Engineer: The target is a DUF952 domain-containing protein from Sordariomycetes.

Target sequence: MVIPPPPSPLPEFVYKITLEAPPSPIPESYPLSELDQKDGFVHLSTSWQIPTTAGLFFQNELSFYLIKLRLANFDQASVKWDEVEDTNGCPHLYGNFGAKDVVDVKEFRREEGETWGEVFEKEEAKAWMV

Starting minibinder: QFSPELSRRIRRRVARRPLSPDEREAFEKVLGGGDEIDESAVGRKILRQAPSYAVAVSLVRLFQRAVREELQ

Modelled complex:
């Protein structure tokens, strides 16, 4: 098995995308999505991958949430950077996250006729997604 | 939603690509049924049916390319 190298430098944050508002309060162990259960790891995204992911998979949604997580909280041996063409690897967490890992949660909205790419080009979005 | 004829042309265009076994399985589950394609739902259906995120990304990109080529 070839393990792709992580990005260099490592991003400070990684993000979980959810359609529904996260549980409030966020539990110590976050409930796994159907996709995460099927794949056996938590799908996370870097800030630079999110516009692509939103455009590919969420273009029919007018809103979704990003859960900002501190990457350094995880055992780096448990974070694998999957090799995906033109995305430079996606972080997959073999484990889980919970309340202690969450830095912030933000809802993103778009208008009909606006792409998610356009939303994430706005300065407010860029400033929040470091 | 695409017409039945456009949907058939799009399916054919995707199916002619050299799909991996995992991509072909996901393609058949999502697009193989002969139904009119709902462009707004296809991405998440692929994400749900693909065995991995990488497969979902690859297949969605092939689908979107096929749509663009048929609509030119």
């Amino acid at each position: 098995m070839v393990i792709p190298p992580p990005p260099s430098p490592l991003p400070e944050f990684v993000y979980k995308i959810t359609l529904e508002a996260p549980p409030s309060p966020i539990p110590e162990s976050y409930p796994l999505s159907e996709l995460d259960q099927k794949d056996g790891f938590v799908h996370l995204s870097t800030s630079w991958q999110i516009p692509t992911t939103a455009g590919l998979f969420f273009q029919n949604e007018l809103s979704f949430y990003l859960i900002k997580l501190r990457l350094a909280n995880f055992d780096q041996a448990s974070v694998k950077w999957d090799e995906v063409e033109d995305t430079n690897g996606c972080p997959h967490l073999y484990g889980n996250f919970g309340a202690k890992d969450v830095v912030d949660v933000k809802e993103f909205r778009r208008e009909e006729g606006e792409t998610w790419g356009e939303v994430f080009e706005k300065e407010e979005a860029k400033a929040w997604m470091v | 939603q695409f017409s039945p004829e456009l949907s058939r042309r799009i399916r054919r265009r995707v199916a002619r690509r050299p799909l991996s076994p995992d991509e072909r399985e996901a393609f058949e589950k999502v697009l193989g049924g002969g139904d009119e394609i709902d462009e707004s739902a296809v991405g998440r259906k692929i994400l749900r049916q693909a065995p991995s995120y990488a497969v979902a990304v690859s297949l969605v990109r092939l689908f979107q390319r096929a749509v663009r080529e048929e609509l030119q």

Analyst: All structures and binding changes here are computed predictions, not lab measurements.

Engineer: What does A50E/Y53N do to the binder?

Analyst: A50 is in a loop and Y53 in helix 4, with unknown contacts because the starting design has no reliable placement on the target. The predicted effect is negative. The mutant cannot be placed reliably either, so contacts offer no explanation.

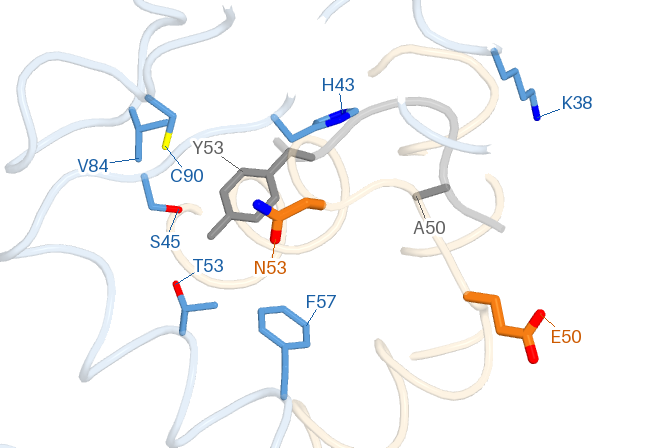
Binder edits A50E/Y53N, with old side chains gray, new ones orange, and target residues including K38, H43, F57 and V84 blue. Here and below, any dashes link polar atoms that lie close in one sampled model; the description keeps to bonds found in a majority of the models.

Engineer: And A50E alone?

Analyst: Against the start, the predicted effect is again negative, with the pose unresolved. Glutamate is unfavorable by itself here, which leaves the role of Y53N open.

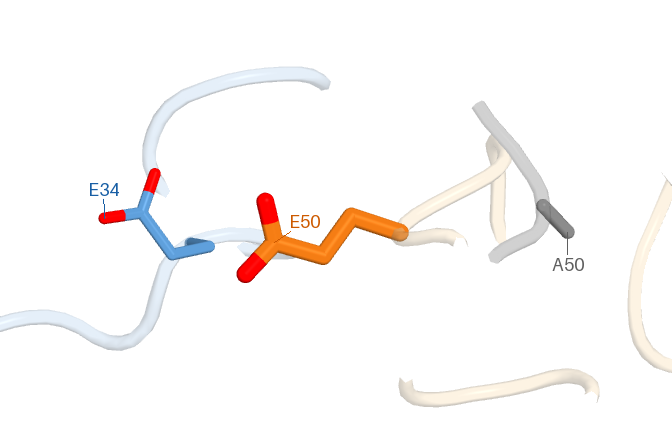
A50E with target E34, the old binder laid onto the new pose.

Engineer: What about S40A, in helix 3?

Analyst: The serine's partners are unknown. Removing its hydroxyl is predicted to be about neutral, and the docking stays uncertain. The starting design remains the reference, the best so far.

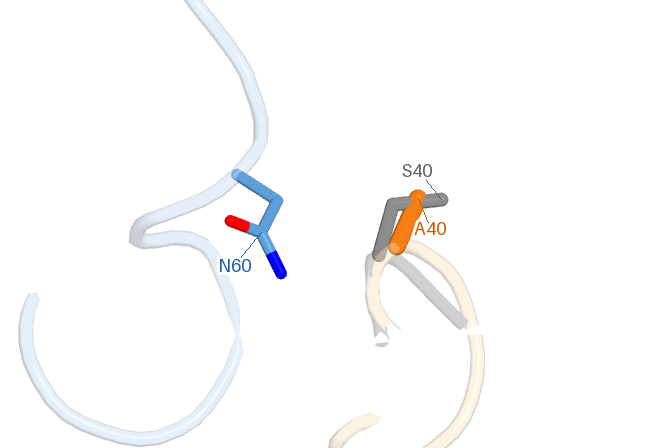
S40A with target N60, the old binder laid onto the new pose.

Engineer: How does A56V, in helix 4, fare?

Analyst: This alanine has no assignable contacts either. The predicted effect is negative, and without a dependable pose the cause is unclear.

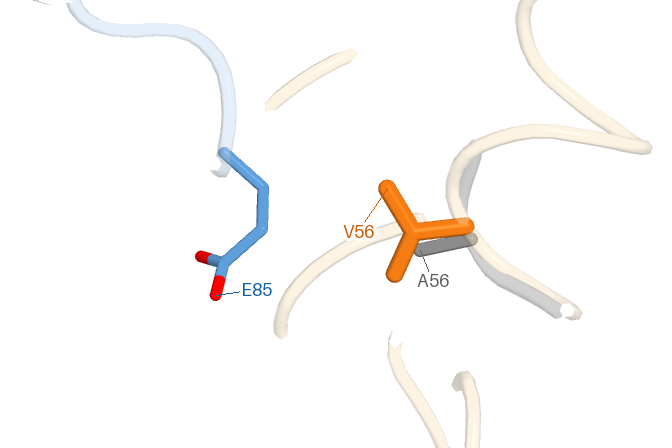
A56V with target E85, the old binder laid onto the new pose.

Engineer: What happens with R44L/A54K?

Analyst: R44 is in helix 3 and A54 in helix 4, neither with known partners. The predicted effect is positive, and this mutant becomes the reference. It now has a credible pose, in which L44 grazes target F57 and F58 and K54 rests against target V84. Leucine plausibly suits those aromatic rings better than charged arginine, while lysine's long hydrocarbon stem can cover a valine. Neither edit can be credited separately.

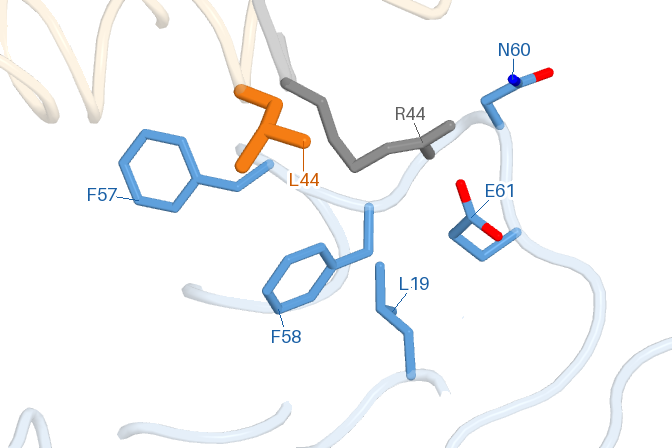
R44L with target L19, F57, F58, N60 and E61.

Engineer: On that reference, what does S40N/V57E do?

Analyst: S40 sits against target N60 and hydrogen-bonds to it, while V57, in helix 4, nestles against target L56 and V84. The predicted effect is strongly negative, and the pose becomes unreliable. Putting a carboxylate among nonpolar side chains is a likely cost, since it must shed water, though the asparagine may contribute.

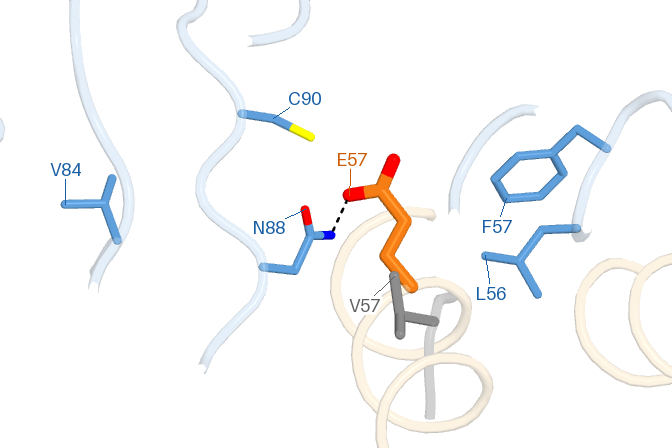
V57E with target L56, F57, V84, N88 and C90.

Engineer: What if L44A shortens the leucine?

Analyst: L44 makes only light contact with target F57 and F58. Trimming it has a negative predicted effect and leaves no trustworthy pose. A methyl group probably cannot reach those rings, suggesting that even this light contact helps seat the binder.

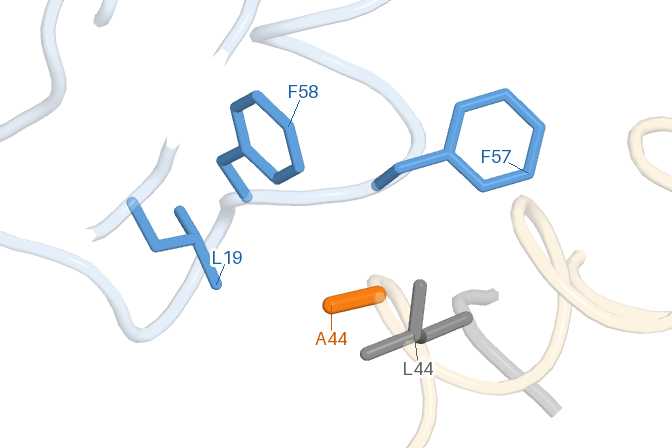
L44A with target L19, F57 and F58.

Engineer: And G43V, next door in helix 3?

Analyst: G43 just brushes target L56 and F57. Here the predicted effect is strongly negative, with no dependable placement. Glycine may allow a close approach that a branched side chain blocks.

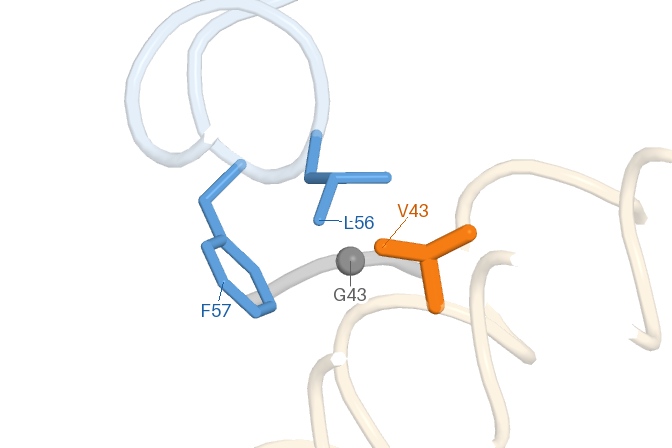
G43V with target L56 and F57.

Engineer: What comes of D38E?

Analyst: D38 lies in a binder loop and has no consistent target contact. The predicted effect is positive, so D38E joins the reference. E38 just reaches target N60. An extra methylene may bring the same charge nearer that polar amide, although so faint a contact is a tentative explanation.

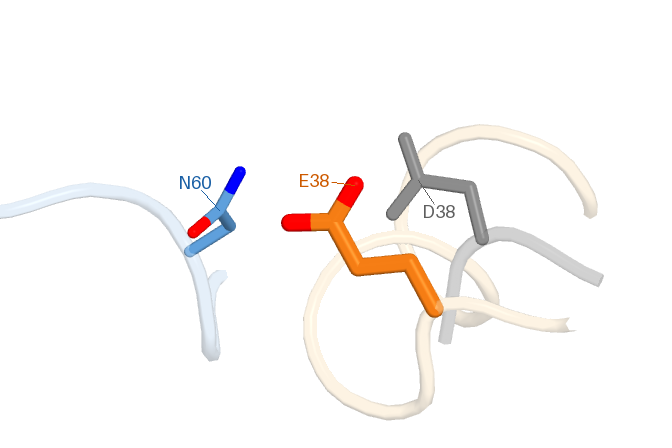
D38E with target N60.

Engineer: How about V57I/Q64F, both in helix 4?

Analyst: V57 lies against target L56, F57 and V84, and Q64 skims target G55, L56 and Q59. The pair has a strongly negative predicted effect, and the docking turns uncertain. Isoleucine may overfill a snug site, or phenylalanine may fit poorly at a partly polar edge. This mutant cannot distinguish the two.

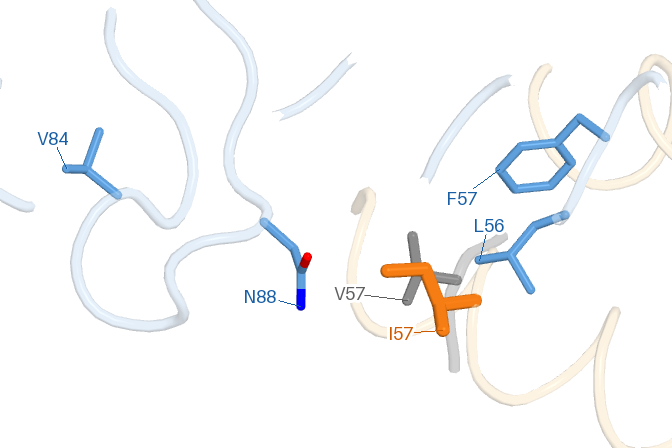
V57I with target L56, F57, V84 and N88.

Engineer: What does R48L do?

Analyst: R48, in helix 3, lightly contacts target L19 and L35. The predicted effect is negative. L48 makes a backbone hydrogen bond to target K38, but binder L44 loses its packing against target F58. The edit may shift the helix, so nonpolar neighbors alone do not guarantee that leucine fits.

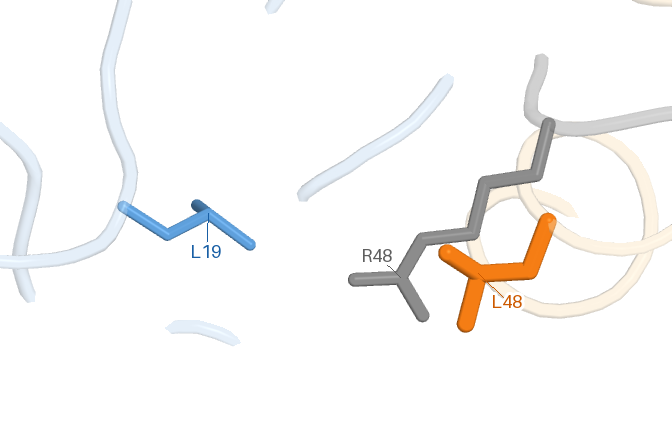
R48L with target L19.

Engineer: And E38H/L47V?

Analyst: E38 grazes target N60, and L47, in helix 3, presses against target F57. The prediction is a strongly negative effect, with no reliable pose. Valine is shorter than leucine and less suited to helices, so it may weaken that packing. Losing the glutamate could also matter.

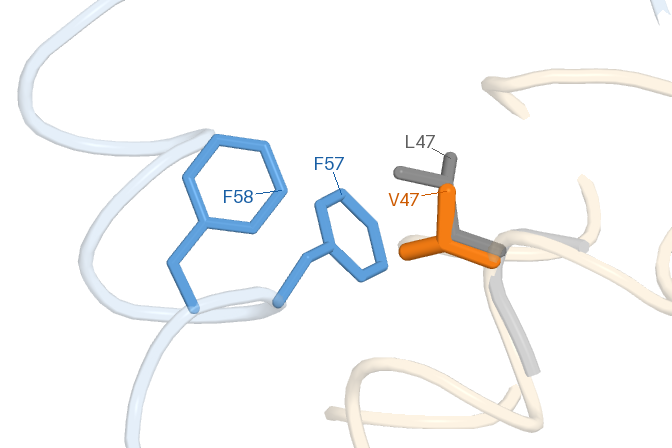
L47V with target F57 and F58, the mutant laid onto the earlier design's pose.

Engineer: What happens with E23Q/S40A?

Analyst: E23, in helix 2, has no lasting target contact. S40 lies against target Q59 and N60, with a backbone-to-backbone hydrogen bond and a further hydrogen bond to N60. The predicted effect is positive, and both edits enter the reference.

Q23 still has no regular partner, while A40 keeps the packing and the backbone bond but loses the other bond. Elsewhere, binder Y53 gains a backbone hydrogen bond to target D39 and packing against target H43, and binder Q64 bonds to the backbone of target G55. Packing is lost between binder L44 and target F58, and between binder Y53 and target C90.

Alanine favors helices and may help the interface settle differently. However, S40A alone is about neutral in the starting design, so the gain could depend on E23Q or on the edits already carried.

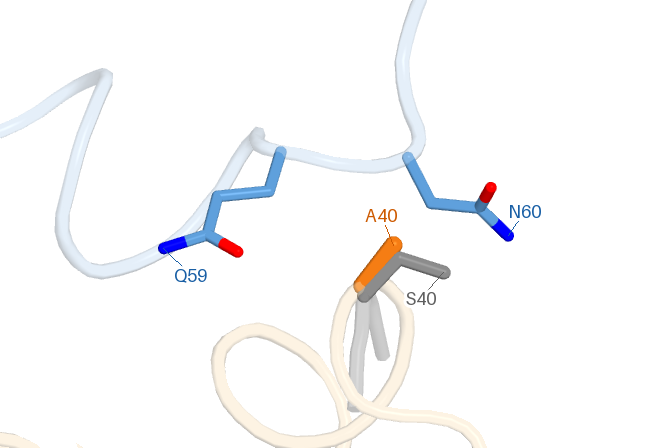
S40A with target Q59 and N60.

Engineer: What about F2L?

Analyst: F2 is in the loop at the binder's N-terminus, without persistent target contact. The edit's predicted effect is positive, and it is carried into the reference. L2 has no persistent contact either, so the contacts do not explain the gain.

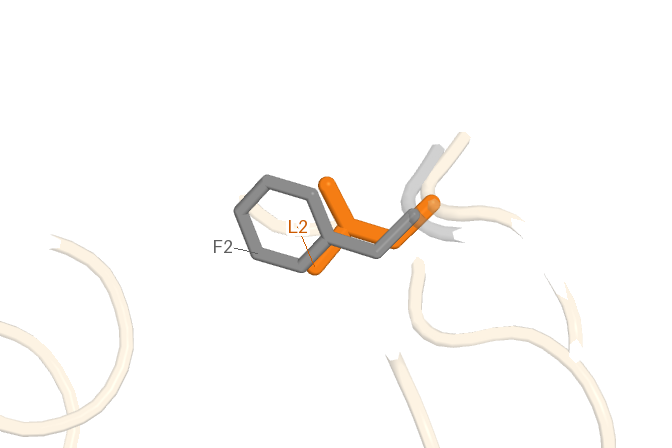
F2L, with no target residue close enough to be drawn.

Engineer: How does L44V/L47P fare?

Analyst: L44 now sits against target L19 and E61, its backbone hydrogen-bonded to that of target F57. L47 leans on target L35 and F57. The predicted effect is strongly negative, and the mutant cannot be placed with confidence. Proline lacks the amide hydrogen a helix uses and probably distorts helix 3, while valine shortens the reach at position 44. Either could be responsible.

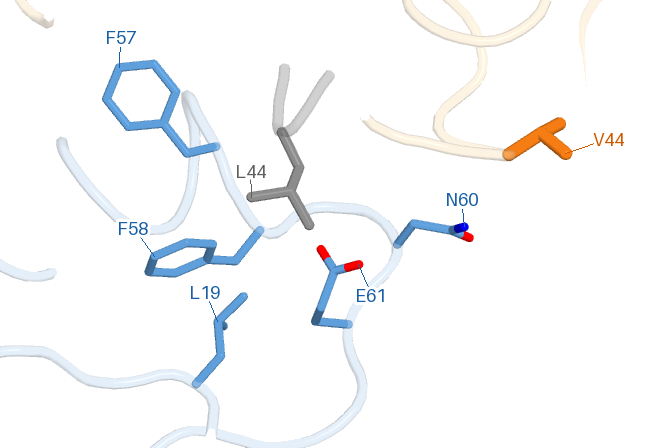
L44V with target L19, F57, F58, N60 and E61, the mutant laid onto the earlier design's pose.

Engineer: And E38M/R48Q?

Analyst: E38 brushes target N60, and R48 has a backbone hydrogen bond to target K38. Together the edits have a strongly negative predicted effect. M38 finds no stable partner, Q48 settles against target L35 and H43, and binder Y53 gains a hydrogen bond to target T53. Binder A40, however, loses its packing against target Q59 and N60 and its backbone bond to N60. The new contacts apparently do not repay the loss of that anchor, though neither edit is isolated.

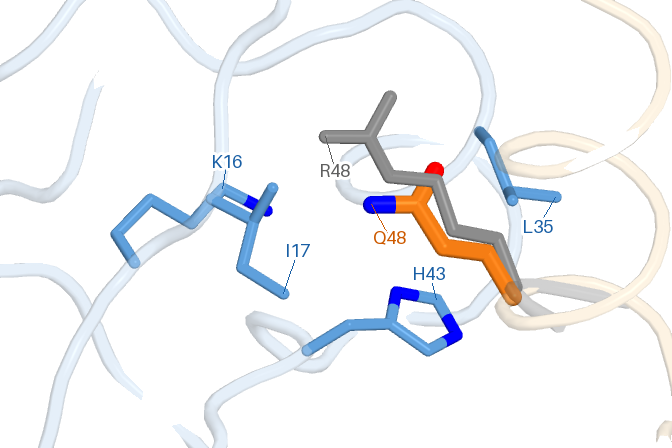
R48Q with target K16, I17, L35 and H43, the old binder laid onto the new pose.

Engineer: Which design is best overall?

Analyst: The one carrying F2L/E23Q/D38E/S40A/R44L/A54K. Its predicted binding is far better than the start's, and its interface is modelled with confidence.

Final sequence: QLSPELSRRIRRRVARRPLSPDQREAFEKVLGGGDEIEEAAVGLKILRQAPSYKVAVSLVRLFQRAVREELQ

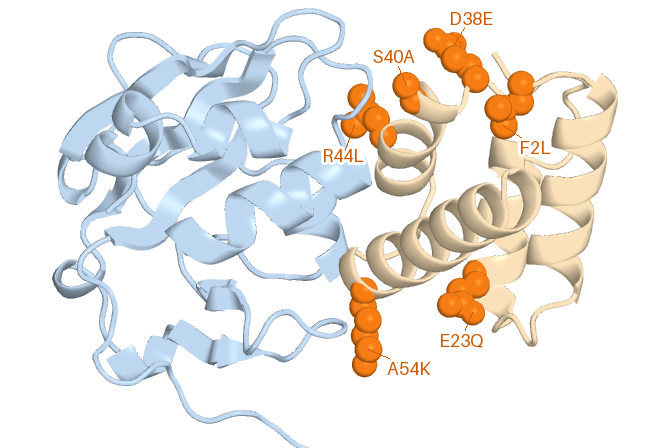
The whole final complex, with the target pale blue, the binder pale orange, and side chains that differ from the start as orange spheres.

Engineer: What does this target want from a binder?

Analyst: The predictions favor nonpolar cover around target F57, supplied by binder L47, Y53, A56, V57 and V60 on helices 3 and 4. Binder Y53 also spans target L35, H43 and V84, while binder L44 lies against target L19 and E61.

Polar contacts surround that core. The backbone of binder A40 bonds to that of target N60, the backbones of binder R48 and A50 to target K38, and binder Q64 to the backbone of target G55. Binder R61 forms a salt bridge with target D86, though no mutant tests it.

On the binder, the clearest predicted preferences are glycine over valine at 43, leucine over alanine at 44, arginine over leucine at 48 and glutamate over aspartate at 38, plus an unexplained one for leucine at 2. Paired edits suggest, less firmly, a small residue at 40, leucine at 47, valine at 57 and glutamine at 64. The predictions argue against charge or extra bulk at 57, proline in helix 3 and, at least in the starting design, glutamate at 50 or valine at 56. They also disfavor trading the hold on target Q59 and N60 for contacts elsewhere.